# Mutating a minibinder against a Vibrio Rap1a-domain protein

A tryptophan stood out on the helical face of the target, a Rap1a immunity protein domain-containing protein from Vibrio, with tyrosines and an arginine around it. A 63-residue minibinder met this site mainly through its third helix. All structures were computer models, and every effect on binding was predicted from them rather than measured.

Target sequence: MFRRIFIGLTLAVVANSASAYFYNGNDLREPLKEYRKAEREDPNTDYTQAWNFRGYVYGVYDATDSEYCTPRDFGGHQLMAVVAKYIEDNPQLWSKPADELVGSAIKAAFPCD

Starting binder: AAILVAHLEAVIRQVEDSPNHRLKRQLKIDLRRVKSLIREGASAGAITNAAIKIEFLVLSDLH

Predicted complex (target, then binder):
């Protein structure tokens, strides 16, 4: 009567997709803060940082635009509004790679069926 | 200094036909501020920040 104990050592090989990234969500916080200051016309705005935020978001969008279903008159202002709000509303995600965080924001706002 | 101002004038010309009259008025004010900062010997950081504001606003109108 049965003696097949195969303890298969199933090492779950988690394929580590090692993401080579320079930024996480925490690195976007200062750029985002200065972007918000630029929007409200704060005279103390650091426009280099405001530019860094918008440039990063545009760069991610341009690299990944086939993944989203944006409306016909989609523009930079709507893109920036969606991404900025998502980051601010989701502090639990700030340790994620910054490109993944931005991509998640856009996909959440403009999913494809 | 003269090179920077000429560059910013070329940047502003990219939106000369824009219907956004508030923006075009703001860009004139901002260019005058860059010229004033240069004239009063402000720091390179202050001049650079004022110049980048102009480029930032122009790109916002183009997209």
């Amino acid at each position: 009567m049965f003696r097949r104990i195969f303890i298969g050592l199933t090492l779950a090989v988690v394929a580590n997709s090692a993401s080579a990234y320079f930024y996480n969500g925490n690195d976007l916080r200062e750029p985002l803060k200065e972007y918000r200051k630029a929007e409200r016309e704060d005279p103390n705005t650091d426009y280099t940082q405001a530019w860094n935020f918008r440039g990063y978001v545009y760069g991610v969008y341009d690299a990944t635009d086939s993944e989203y279903c944006t409306p016909r008159d989609f523009g930079g202002h709507q893109l920036m509004a969606v991404v900025a709000k998502y980051i601010e509303d989701n502090p639990q995600l700030w340790s994620k790679p910054a490109d993944e965080l931005v991509g998640s924001a856009i996909k959440a706002a403009f999913p494809c069926d | 200094a003269a090179i920077l101002v000429a560059h910013l004038e070329a940047v502003i010309r990219q939106v000369e036909d824009s219907p956004n009259h508030r923006l075009k008025r703001q860009l004139k004010i901002d260019l005058r501020r860059v010229k004033s900062l240069i004239r009063e010997g402000a720091s390179a950081g202050a001049i650079t920040n004022a110049a980048i504001k102009i480029e930032f606003l122009v790109l916002s109108d183009l997209h």

Each candidate was made by mutating the template, meaning the best binder design up to that point.

## 1. S60L

Binder S60, in the third helix, hydrogen-bonded to target R54. Under S60L, the interface was predicted to weaken, and the template was kept. The candidate could not be placed reliably, so its contacts were unknown. Leucine lacks the hydroxyl and may have been too bulky here.

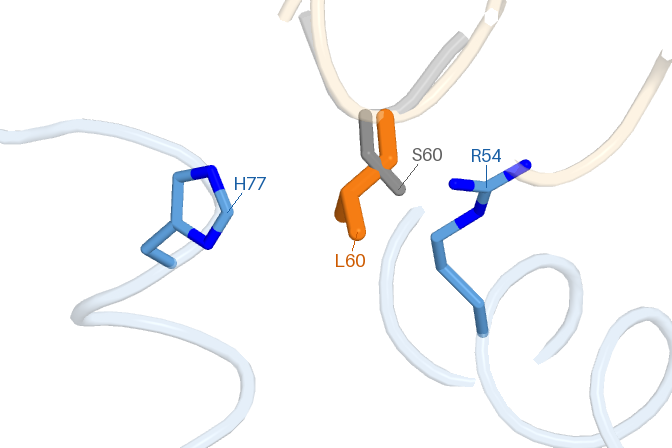
S60L beside target R54 and H77, with the old side chain gray, the new one orange and target residues blue. Here and below, any dashes link polar atoms that lie close in one sampled model; the text follows the consensus of the predictions, so the two can differ.

## 2. G45A and F56W

In the binder's third helix, G45 made no lasting target contact, while F56 nestled among target Y35, A38, Y47, A50, W51 and R54. Predicted binding was judged worse than the template's, and both mutations were dropped. A45 remained out of contact and W56 kept the same neighbors, but the binder shifted, perhaps to accommodate the larger ring. Neither mutation could be blamed alone.

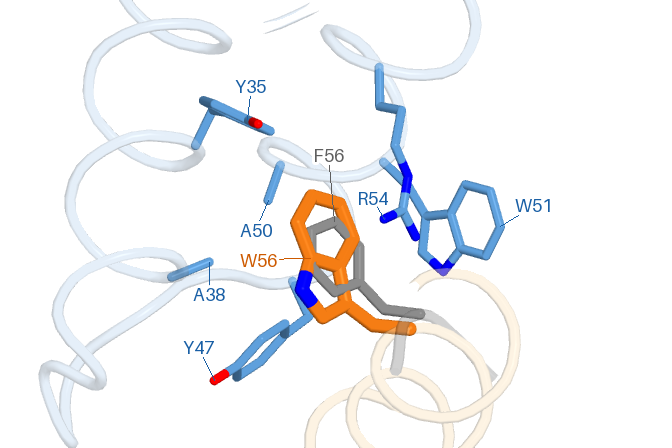
F56W among target Y35, A38, Y47, A50, W51 and R54.

## 3. R22K

R22, in the binder's second helix, formed a salt bridge with target E41. The R22K candidate was expected to bind about as well as the template, which stayed in place. Lysine preserved the bridge, suggesting that either positive side chain could serve.

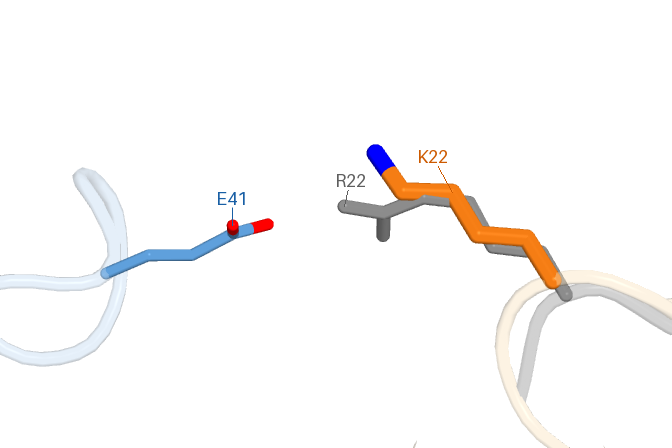
R22K beside target E41.

## 4. R22H

R22H replaced the same salt-bridging arginine with a shorter, mostly neutral side chain. The modelled interface became neither clearly stronger nor weaker, and R22 was retained. H22 only grazed target E41, so the bridge probably contributed little.

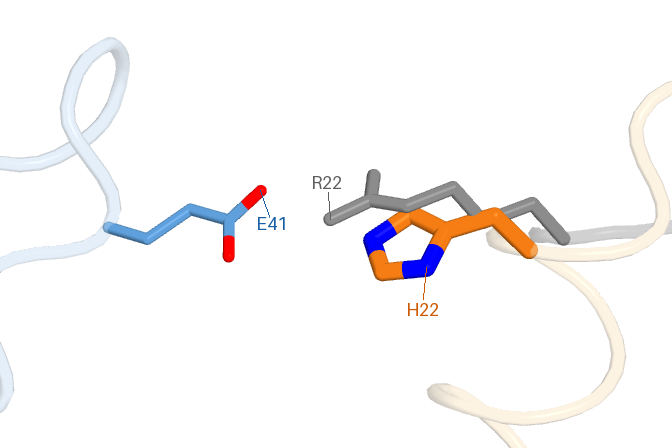
R22H beside target E41.

## 5. K53I and F56Y

Binder K53, in the third helix, lay against target Y47, which also lined the pocket around binder F56. Predicted binding of the double mutant was far worse, and it was set aside. No dependable pose emerged. A hydroxyl added inside the pocket or a branched side chain at position 53 could each have spoiled the fit.

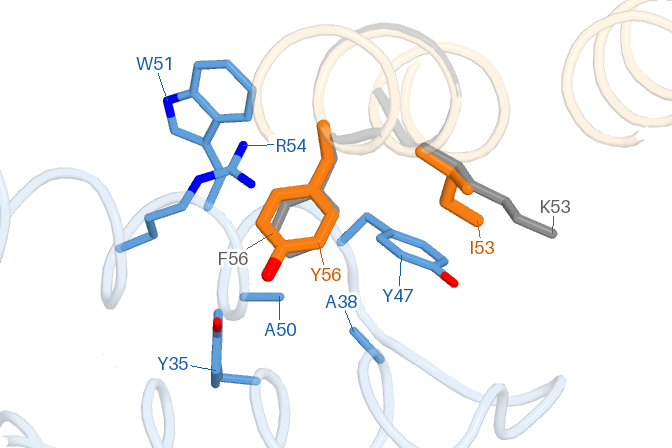
F56Y and K53I laid onto the template's pose, with target Y35, A38, Y47, A50, W51 and R54.

## 6. L59H

L59, near the end of the binder's third helix, rested on target W51 and R54. The L59H candidate was expected to bind more tightly and became the template. H59 kept both contacts, reached target Y58 and hydrogen-bonded to R54. A flat ring with polar nitrogens seemed to suit this mixed aromatic and charged patch.

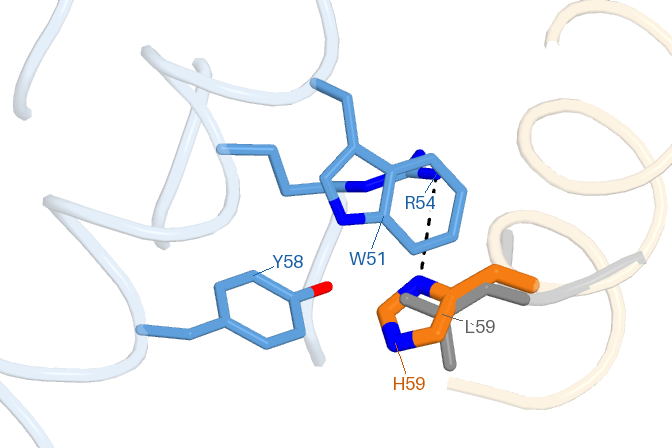
L59H with target W51, R54 and Y58.

## 7. F56W

This time binder F56, seated in the pocket running from target Y35 to R54, was mutated alone. Under F56W, the interface was predicted to weaken, so phenylalanine stayed. W56 had the same partners and the same backbone hydrogen bond to R54. The contacts did not explain the loss, though the indole may have fitted less comfortably.

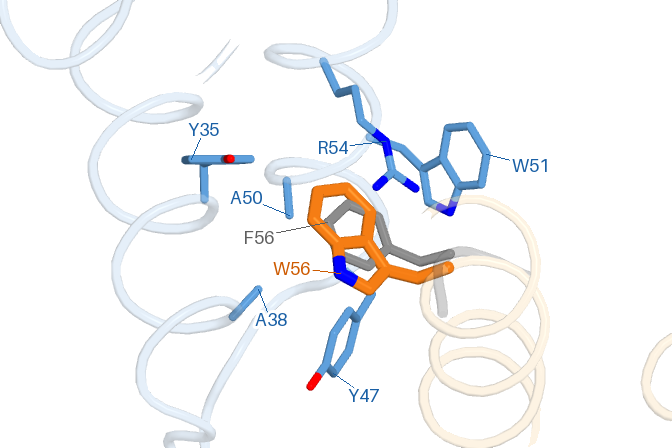
F56W with target Y35, A38, Y47, A50, W51 and R54.

## 8. R22H

R22H was repeated on the template carrying H59, where binder R22 still paired with target E41. Computed binding was judged about equivalent, and the template was unchanged. Here H22 hydrogen-bonded to E41. The exact nature of this contact apparently mattered little.

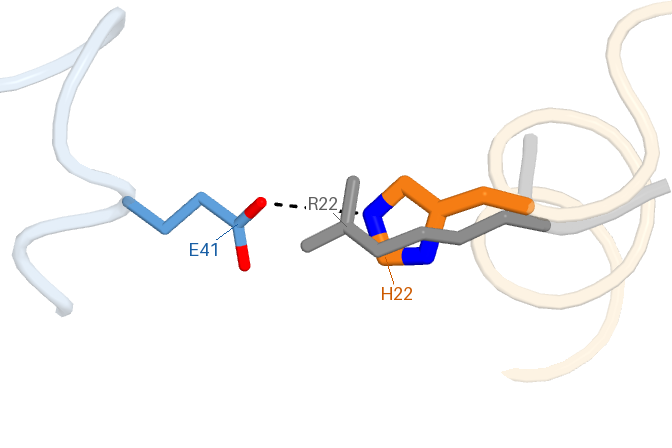
R22H next to target E41.

## 9. H59R

Binder H59 contacted target W51, R54 and Y58, with a hydrogen bond to R54. The H59R candidate was expected to bind less tightly and was discarded. R59 still touched W51 and R54 but, like the original leucine, lacked the Y58 contact and the hydrogen bond. A positive charge beside R54 may have added a penalty.

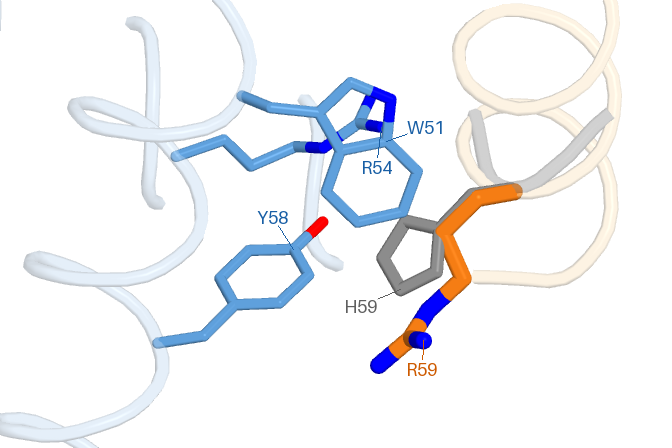
H59R with target W51, R54 and Y58.

## 10. N49E and E55Y

In the binder's third helix, N49 hydrogen-bonded to the backbone of target T45 and Y47 and leaned on Y47, while E55 brushed target W51. With both mutated, the predicted interface became far weaker, and the template was kept. The models gave no reliable placement. Losing the asparagine's hydrogen-bond donor was a plausible cause, but so was the bulk of the new tyrosine.

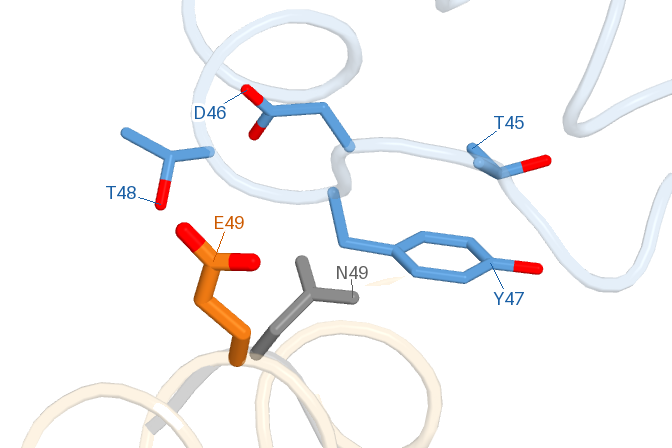
N49E laid onto the template's pose, with target T45, D46, Y47 and T48.

## 11. I3A and S60G

I3, in the binder's first helix, had no persistent target contact. Binder S60 hydrogen-bonded to target R54 and, through its own backbone, to target H77. Predicted binding of the double mutant was judged better, and both mutations entered the template.

A3 stayed out of the interface, G60 only skimmed R54, and binder H59 stopped packing against R54 while keeping its hydrogen bond. These changes did not account for the gain. Glycine might have let the helix end settle differently, but neither mutation was tested alone.

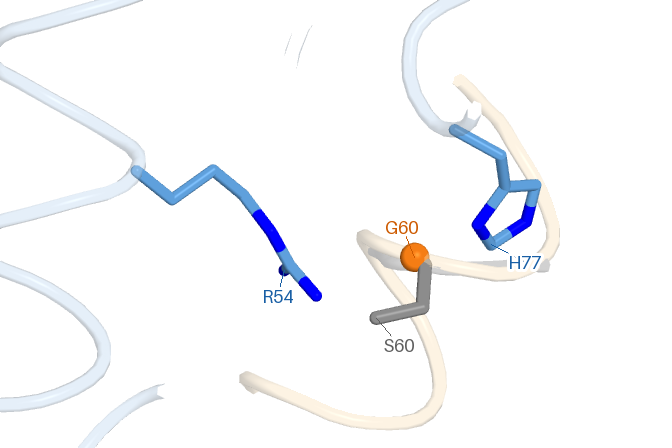
S60G beside target R54 and H77.

## 12. I52L

In this template, I52 on the binder's third helix touched only target Y47. The I52L candidate was expected to bind more tightly and was carried forward. L52 spread across target Y47, T48 and W51, its backbone hydrogen-bonded to W51, and binder N49 regained its packing against Y47. Moving the branch point away from the backbone probably let the side chain cover this surface more fully, and leucine also favors helices.

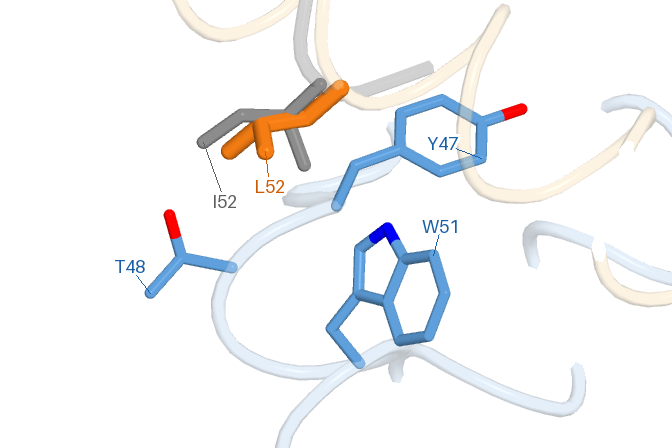
I52L with target Y47, T48 and W51.

## 13. L52A and G60D

Binder L52 covered target Y47, T48 and W51, whereas G60 scarcely reached target R54. Under L52A and G60D, the interface was predicted to become far weaker, and neither was kept.

A52 packed only against Y47, though its backbone bond to W51 survived. D60 formed a salt bridge with R54, and binder H59 traded its hydrogen bond to R54 for packing. Binder N49 lost its packing against Y47, and binder H63 its backbone bond to target G76. The new bridge apparently could not offset these losses, although the mutations' effects were not separable.

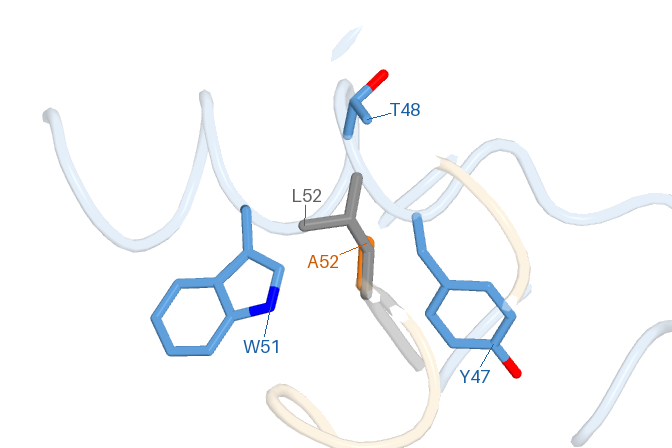
L52A with target Y47, T48 and W51.

## 14. N49E and E55D

Binder N49 held the target backbone at T45 and Y47, and binder E55 lay at the fringe of target W51. Computed binding of this double mutant was far worse, leaving the template as it was. E49 hydrogen-bonded to target Y47 and T48 but lost T45 and sat close to the negative target D46, while D55 packed against W51. Charge repulsion would fit both candidates containing N49E, though each carried a second mutation.

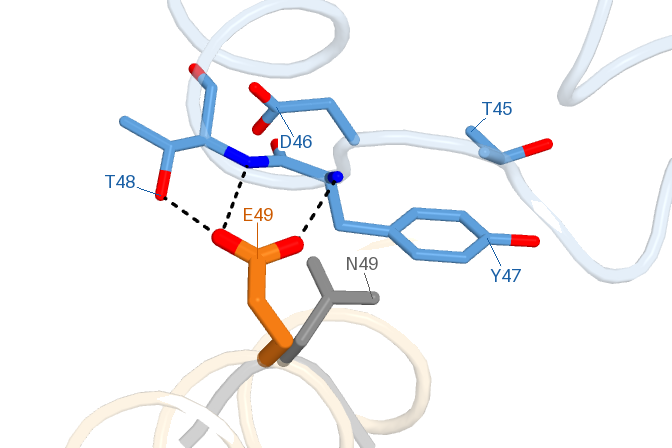
N49E with target T45, D46, Y47 and T48.

## 15. K53N and F56V

Binder K53 flanked target Y47, and binder F56 filled the adjoining pocket. With both shortened, the candidate was expected to bind far less tightly and was dropped. Its pose was too uncertain to interpret. Valine may have underfilled the pocket, and both new residues are relatively poor helix formers.

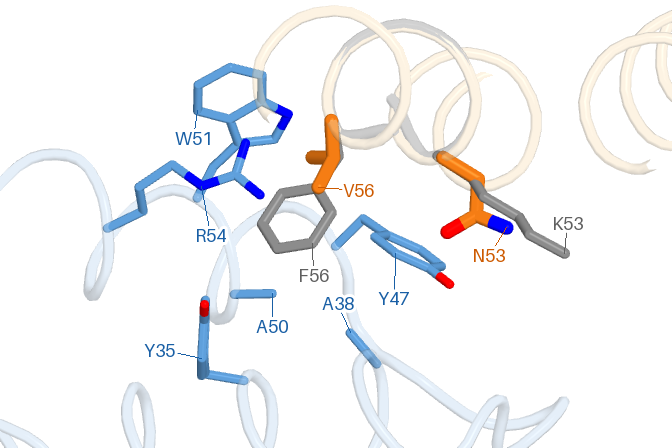
F56V and K53N laid onto the template's pose, with target Y35, A38, Y47, A50, W51 and R54.

## 16. E55A and F56L

Binder E55 made glancing contact with target W51, while binder F56 reached across its pocket to target Y35, A38 and A50. Under E55A and F56L, the modelled interface became far weaker, and the template stood. A55 settled against W51. L56 kept target Y47, W51 and R54 but lost Y35, A38 and A50. An underfilled pocket was the likely reason, although E55A could have contributed.

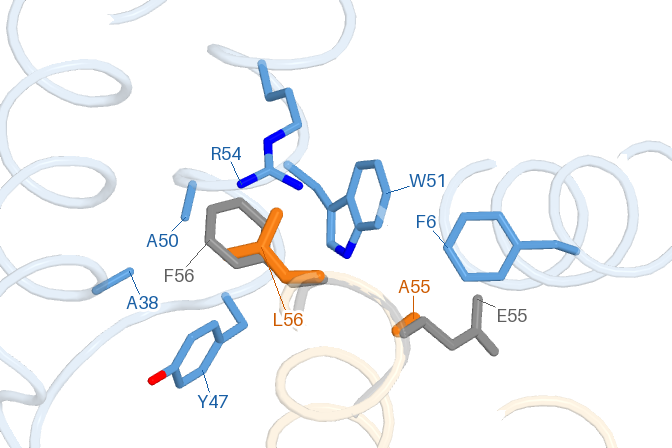
F56L and E55A, with the old binder laid onto the new pose, near target F6, A38, Y47, A50, W51 and R54.

## 17. K53I

Binder K53, resting against target Y47, was mutated alone. Predicted binding of K53I was judged far worse, and lysine was retained. No trustworthy pose was obtained. A long, flexible side chain may lie along the tyrosine ring in a way that isoleucine or asparagine cannot. K53I might therefore have been enough to explain candidate 5, leaving the effect of F56Y unresolved.

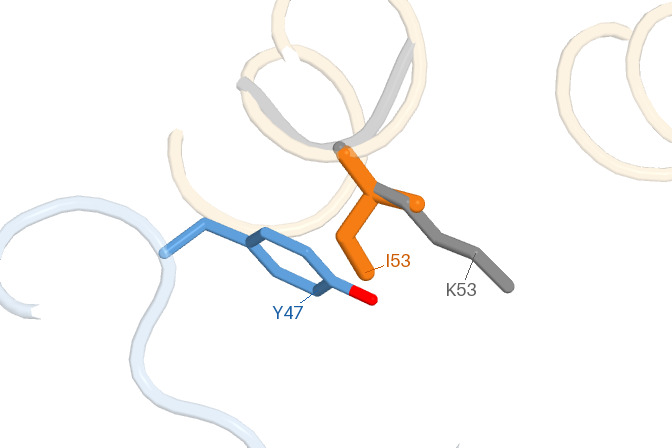
K53I laid onto the template's pose, beside target Y47.

## The final design

Candidate 12 ranked highest, carrying I3A, I52L, L59H and S60G. Its predicted binding was far better than the starting binder's, and its interface was modelled with confidence.

Final binder: AAALVAHLEAVIRQVEDSPNHRLKRQLKIDLRRVKSLIREGASAGAITNAALKIEFLVHGDLH

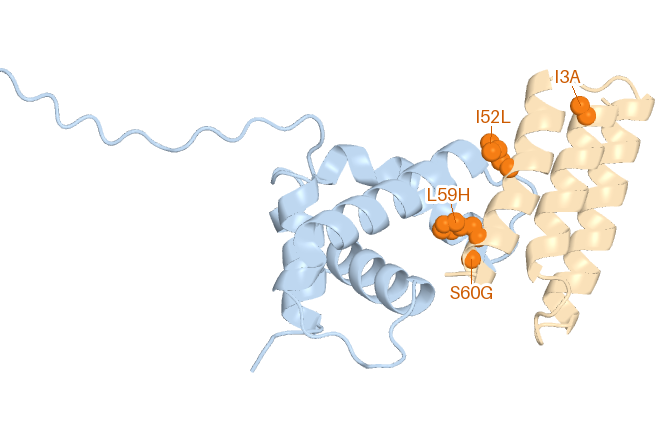
The final complex, with the target pale blue, the binder pale orange and side chains that differ from the start as orange spheres.

## What this target wants from a binder

The predictions favored a helix laid across target Y47, W51 and R54, with phenylalanine at binder position 56 reaching target Y35, A38 and A50. Tryptophan did worse there, and tyrosine, valine and leucine appeared only in double mutants that fared far worse. Around this core, the models preferred leucine at 52 to span target Y47, T48 and W51, lysine at 53 against Y47, and histidine at 59 to touch target Y58 and hydrogen-bond to R54.

At the ends of the interface, the best design bonded to the target backbone through binder N49 and the backbone of binder H63. Position 60 appeared to need a small residue, although glycine's gain came together with I3A. Position 22 accepted arginine, lysine or histidine.

The predictions argued against isoleucine at binder position 53, arginine at 59 and leucine at 60. Less directly, the paired mutations warned against a negative charge at 49 beside target D46, and against giving up packing at 52 while adding a salt bridge at 60.